Mutations in a minibinder designed against a DUF1499 domain-containing protein from Bacillota

Target sequence: MIRDYTVSLSPEQAASAIIETITQEKALFRIGKDPGILLDNYRINSSSGTIISLILTKYYIRVGSFITLAITISNLLGVTTIHVSTGGHKRWSKEGEDFGAGSDFMDMVEKALADYIVQRET

Starting minibinder: QLSKAKVYEYEVKLSSGSRYFVKASYLPNNKSYHVNIYRISKSGIEISVALAFIKDNGKIRIIEKKMSDEDFEEVVRKFREKVKND

Co-folded model of the target and the binder:
Amino acid sequence: MIRDYTVSLSPEQAASAIIETITQEKALFRIGKDPGILLDNYRINSSSGTIISLILTKYYIRVGSFITLAITISNLLGVTTIHVSTGGHKRWSKEGEDFGAGSDFMDMVEKALADYIVQRET
Amino acid sequence: QLSKAKVYEYEVKLSSGSRYFVKASYLPNNKSYHVNIYRISKSGIEISVALAFIKDNGKIRIIEKKMSDEDFEEVVRKFREKVKND
């Protein structure tokens, strides 16, 4: 599953907003059990711009496993773009079903960015 | 006016002689300051050494820290003073 966004935030701002939303203990845990975990936060800065690579994982009880997001954030095209990817682990999911967990995890990223999303080229 | 993020970018020199570069933002939707701290190498390269969230109530959540506790606390204290005077 892949989702793409363009946002008005800087790459650093977008990364930190996503990290805070996914790893936040208070707001997300009144009902849920486990916060998301930041596995990697890799940054490349150059005169041409910034690329940030995030790996975030979250346990989903209905799957009995972790779902992992790979997120690439870049302003190399003159605007901050965010590429969100997940691959299912068929070995650990029942018949390749995740019961909407992958989509729900992706929705958290969209929620973090919601007020900053810039519509695509018209 | 949700587009009114405040941005803070500055170098800080600590009493220890250590130098750091702070890139922080206040994001209204998150009700927090997102504080990125970098060490500047001898070649001028920014090396990320900390990420912390400072809530409006003053509580700090440390996401990553690869710097001494003493240096981190001094950087955060100076950041709070800068925000208070702003």

The site spans a target helix bearing Glu12, Gln13, Ser16, Ala17, Ile19, Glu20 and Thr23, a strand running through Asn41, Arg43 and Asn45, and loop residues including Asp115 and Tyr116. The binder meets it mainly with a β-sheet. All structures and binding effects here are predicted by computation, and none has been measured. Each candidate is made from and compared with the reference, the best design up to that point. Mutations always refer to the binder.

Ser32Gly ranks lower than the starting design. Ser32, on binder strand 3, hydrogen-bonds to target Glu20, whereas the candidate has no reliable pose. Glycine removes the donor hydroxyl and may also loosen the strand.

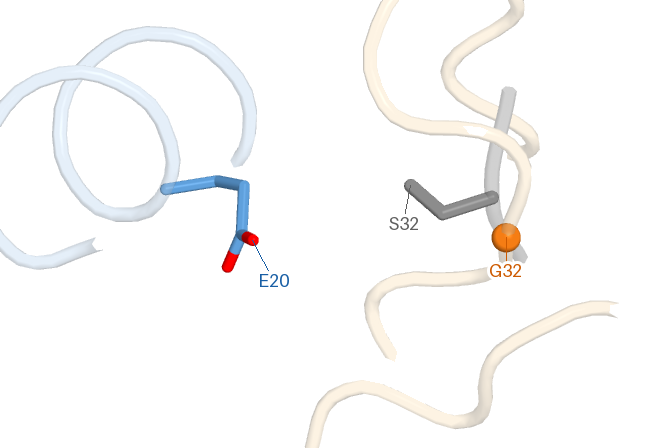
Ser32Gly beside target Glu20, with the old side chain in gray, the new in orange and target residues in blue. Here and below, any dashes link polar atoms that lie close in one sampled model; the text goes by what most predictions agree on, which may be fewer bonds.

With Phe53Leu, predicted binding is reduced. The phenyl ring on strand 4 lies against target Ser16, Ile19 and Glu20, and with leucine the binder cannot be placed with confidence. A smaller, branched side chain probably covers this stretch of helix less well.

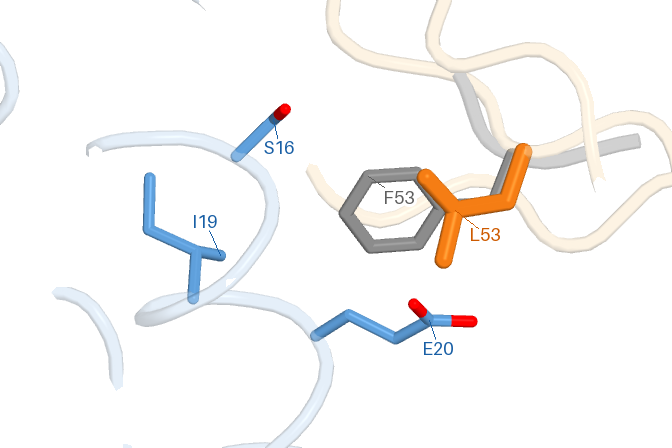
Phe53Leu with target Ser16, Ile19 and Glu20.

Lys4Glu/Ala5Leu/Ser32His/Glu46Tyr ranks much higher and becomes the reference. Tyr46, on strand 4, forms a backbone-to-backbone hydrogen bond with target Asn45, which glutamate only grazed. His32 rests against target Glu20 in place of serine's hydrogen bond. In the N-terminal loop, Leu5 extends alanine's light contact with target Gln13 to Leu9 and Tyr116, while position 4 makes no lasting contact either way. Binder Lys23 gains hydrogen bonds to target Asn45 and Thr50, although binder Asn30 and His34 lose theirs to Glu20. Better strand pairing may contribute, but no single mutation can be credited.

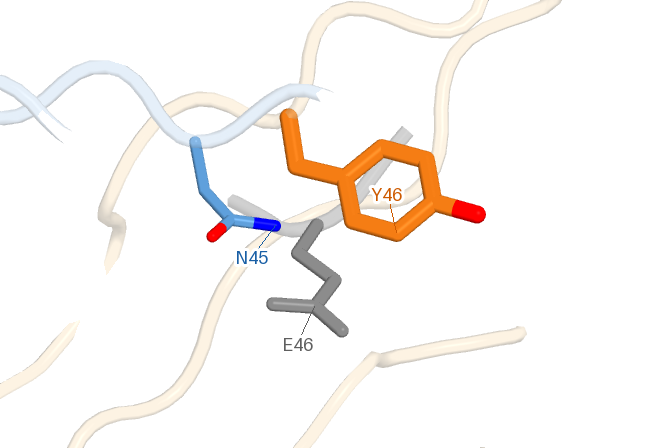
Glu46Tyr with target Asn45.

Computed binding goes down sharply with Gly44Asn. Both residues merely brush target Asn45 and Ser46, with asparagine also reaching Ser47. Elsewhere, binder Lys23 loses target Thr50, and binder Leu27 loses Ser16 and Ala17. The local contacts explain little; the loop may need a backbone shape that glycine adopts more easily.

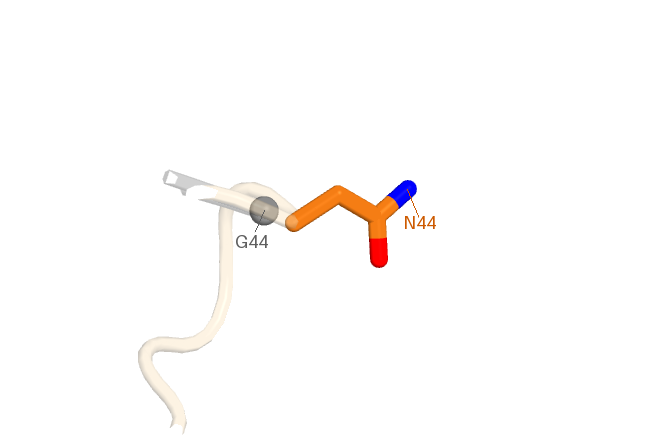
Gly44Asn, with no target residue near enough to be drawn.

Lys55Tyr improves predicted binding and is carried forward. The strand 4 lysine, salt-bridged to target Glu20 at the start, hardly reaches it in the reference. Tyrosine both packs against Glu20 and hydrogen-bonds to it, suggesting that a rigid ring with a donor serves better than a flexible charge. Binder Asn29 also gains a hydrogen bond to target Tyr116.

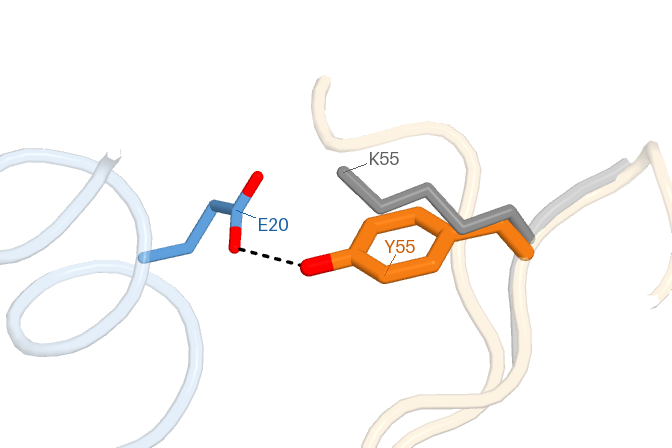
Lys55Tyr with target Glu20.

Leu51Asp is expected to hurt badly. Leu51, on strand 4, lightly touches target Ser16, Ile19, Asn41 and Arg43, where helix and strand meet. Aspartate yields no dependable pose, plausibly because partly burying a carboxylate costs more than the nearby arginine repays.

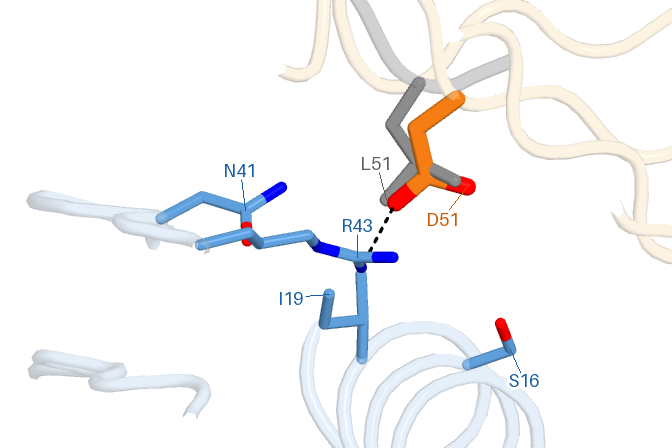
Leu51Asp with target Ser16, Ile19, Asn41 and Arg43.

Leu27Tyr/Asn29His/His34Gln/Leu51Met ranks far lower. In the reference, binder Leu27 and His34 lie along the target helix, His34 hydrogen-bonds to target Ser16, and binder Asn29 bonds to target Asp115 and Tyr116. With these and Leu51 replaced, the pose is uncertain, and the loss cannot be traced to one position.

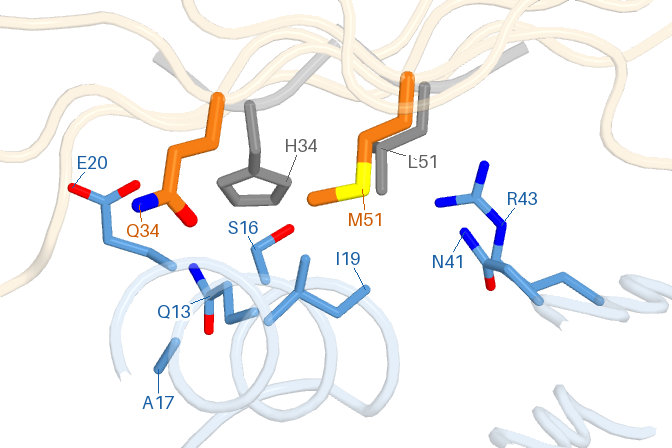
His34Gln and Leu51Met with target Gln13, Ser16, Ala17, Ile19, Glu20, Asn41 and Arg43.

For His32Gln, computed binding falls steeply. Histidine packs against target Ser16 and Glu20, but glutamine only skims Glu20, and binder Arg61 loses its salt bridge to that residue. The flat ring seems to supply a fit that a flexible amide does not.

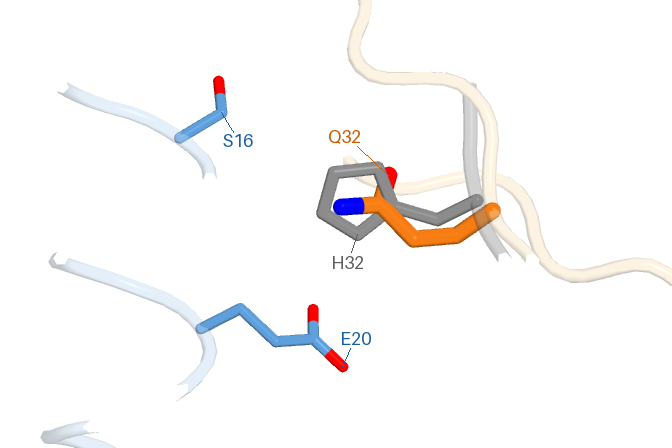
His32Gln with target Ser16 and Glu20.

Glu64Gln leaves predicted binding essentially unchanged and is not kept. On strand 5, glutamate touches and hydrogen-bonds to target Asn41, while glutamine bonds to its backbone. The negative charge therefore appears dispensable here.

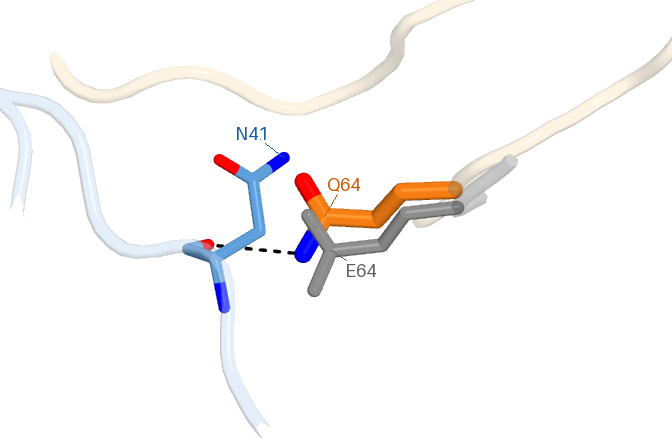
Glu64Gln with target Asn41.

Ser25Arg greatly reduces predicted binding. The small strand 2 serine hydrogen-bonds to target Gln13, and arginine leaves no credible pose. There is probably too little room between sheet and helix for so long a side chain.

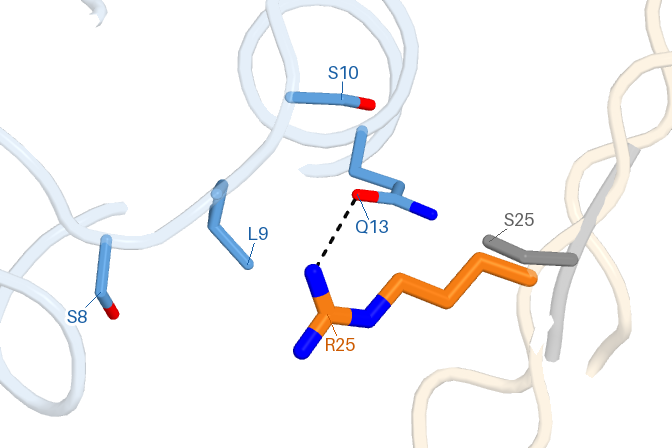
Ser25Arg with target Ser8, Leu9, Ser10 and Gln13.

Phe21Met/Asn29Asp/Ile47Val/Glu64Asp ranks far below the reference. The binder shifts, and Asp29 lacks asparagine's hydrogen bonds to target Asp115 and Tyr116. Asp64 loses target Asn41 and sits near the like charge of target Asp40. Met21 gives up a faint contact with target Asn45, while Val47 settles against target Tyr42. Acids brought toward an acidic surface are a plausible cause, though neither is tested alone.

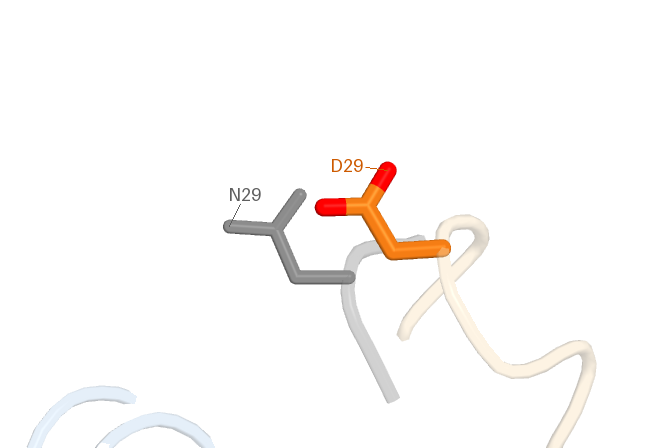
Asn29Asp, with the reference laid onto the candidate's pose and no target residue near enough to be drawn.

Computed binding drops heavily with Phe21His/Lys23Ala/Tyr55Phe/Glu64Ala. Ala23 still touches target Glu12 but lacks lysine's salt bridge to it and the hydrogen bonds to target Asn45 and Thr50. Phe55 loses target Glu20, Ala64 loses target Asn41, and His21 only grazes target Arg43 in a shifted pose. Stripping these polar groups together probably explains the drop, but their shares are unknown.

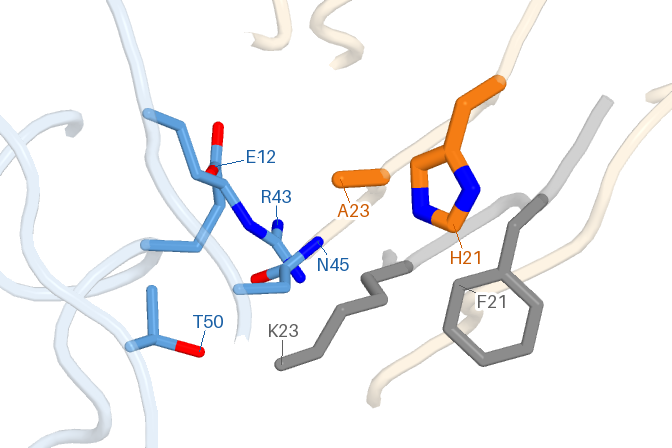
Lys23Ala and Phe21His with target Glu12, Arg43, Asn45 and Thr50.

Leu51Ala also ranks much lower. Alanine stays near target Asn41 and Arg43 but no longer reaches Ser16 or Ile19, and binder Ser25 loses its hydrogen bond to target Gln13. Together with the aspartate result, this suggests that leucine fills nonpolar space that matters more than its light contacts imply.

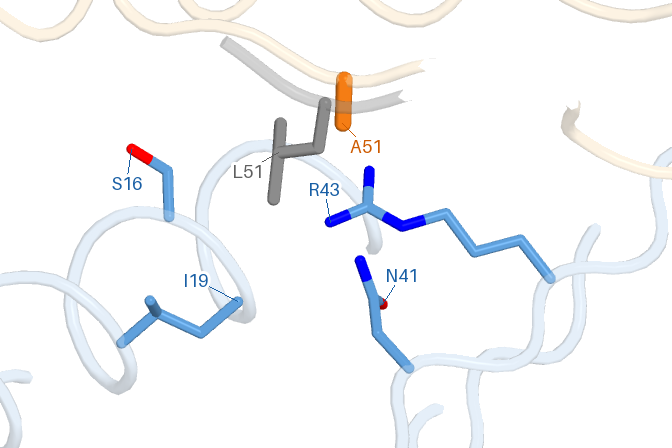
Leu51Ala with target Ser16, Ile19, Asn41 and Arg43.

Ser48Gly is expected to help, and it becomes the reference. This strand 4 position keeps its backbone hydrogen bond with target Arg43 while giving up serine's packing there. Binder Ala50 gains a backbone bond to Arg43, binder Tyr46 packs against target Asn45, and binder His32 bonds to target Glu20, although binder Arg61 loses its salt bridge. Removing the side chain may let the paired strands settle closer.

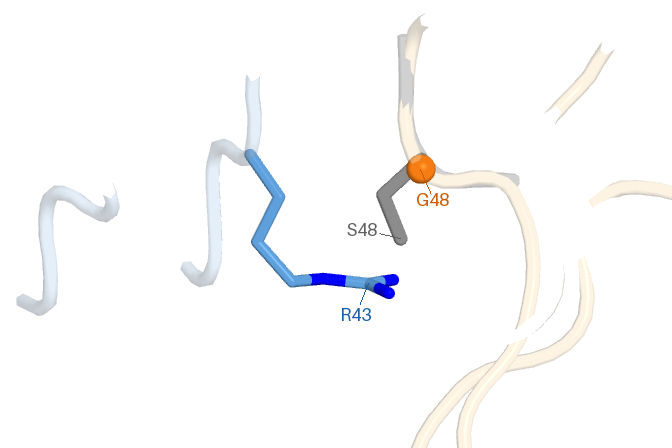
Ser48Gly with target Arg43.

Phe21Tyr/His32Val/Ile47Arg/Leu51Val strongly reduces predicted binding. No trustworthy pose emerges. Val32 cannot reproduce histidine's hydrogen bond to target Glu20, Val51 is shorter than leucine, and Arg47 puts a positive charge where isoleucine brushed target Tyr42, Arg43 and Ile44. Any of these could contribute.

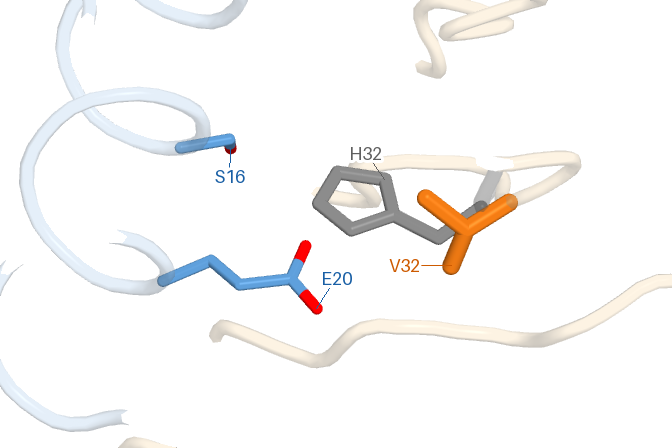
His32Val with target Ser16 and Glu20, the candidate being laid onto the reference pose.

Phe21Tyr alone ranks about level with the reference and is not adopted. Either ring on strand 2 makes only marginal contact with target Asn45. The preceding loss thus probably arises from the other mutations.

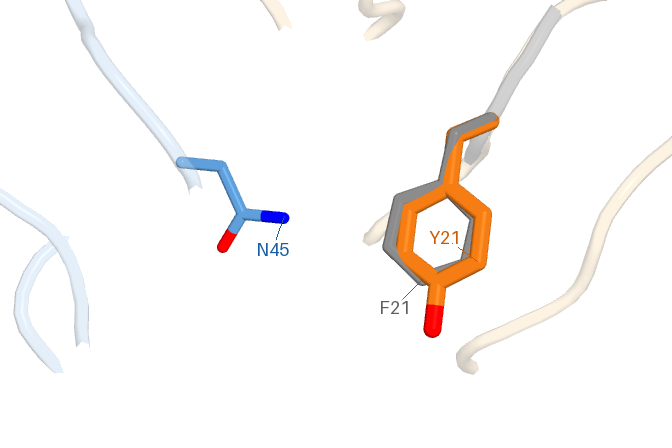
Phe21Tyr with target Asn45.

With Leu2Lys/Leu27Lys/Phe53Tyr/Glu64Gln, computed binding goes down greatly. Lys2 loses leucine's packing against target Tyr116, Lys27 leaves target Gln13 and Ala17, and Tyr53 only skims the helix patch that phenylalanine covered. Binder His32 also loses target Glu20. Gln64 hydrogen-bonds to target Asn41 and Arg43 and was neutral alone in an earlier reference, so lost nonpolar packing is the likelier cause.

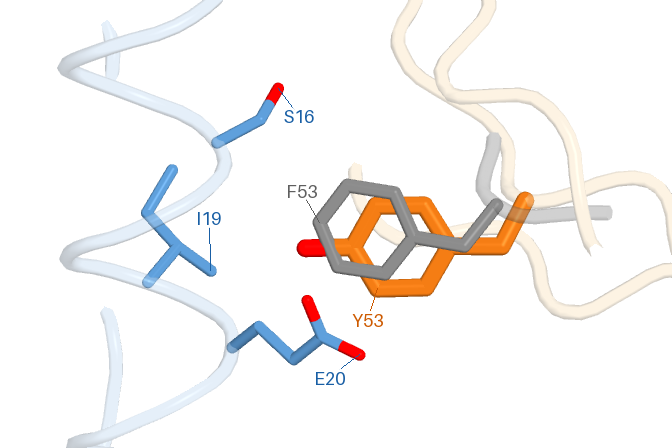
Phe53Tyr with target Ser16, Ile19 and Glu20.

The best design carries Lys4Glu/Ala5Leu/Ser32His/Glu46Tyr/Ser48Gly/Lys55Tyr. It ranks far higher than the starting design, and its interface is modelled with confidence.

Final minibinder: QLSELKVYEYEVKLSSGSRYFVKASYLPNNKHYHVNIYRISKSGIYIGVALAFIYDNGKIRIIEKKMSDEDFEEVVRKFREKVKND

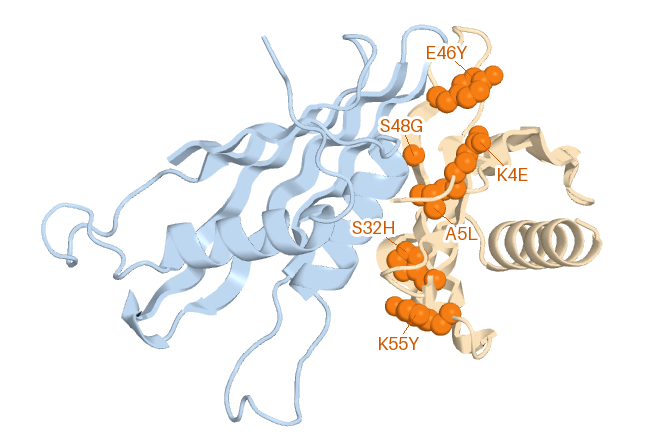
The final complex, with the target in pale blue, the binder in pale orange and side chains that differ from the start as orange spheres.

The predictions favor a sheet that covers the target helix while pairing its edge with the target strand. Against the helix they favor nonpolar bulk from binder Phe53 and Leu51, hydrogen-bonding rings at binder positions 32 and 55 for target Glu20, and a small serine at 25 for target Gln13. Along the strand, they favor binder Gly48, whose backbone bonds to target Arg43, and glycine in the adjoining loop at 44.

Binder Tyr46 (pairing with target Asn45), Lys23 (bridging target Glu12, Asn45 and Thr50), Leu27 and His34 (on the helix) and Asn29 (bonding to target Asp115) also carry the modelled interface, though they were changed only in combination. Binder position 21 tolerates phenylalanine or tyrosine, and 64 glutamate or glutamine. The predictions disfavor shrinking or charging Leu51, losing the ring at 32 or 53, crowding 25 or 44 and, less certainly, bringing new acids near target Asp40 or Asp115.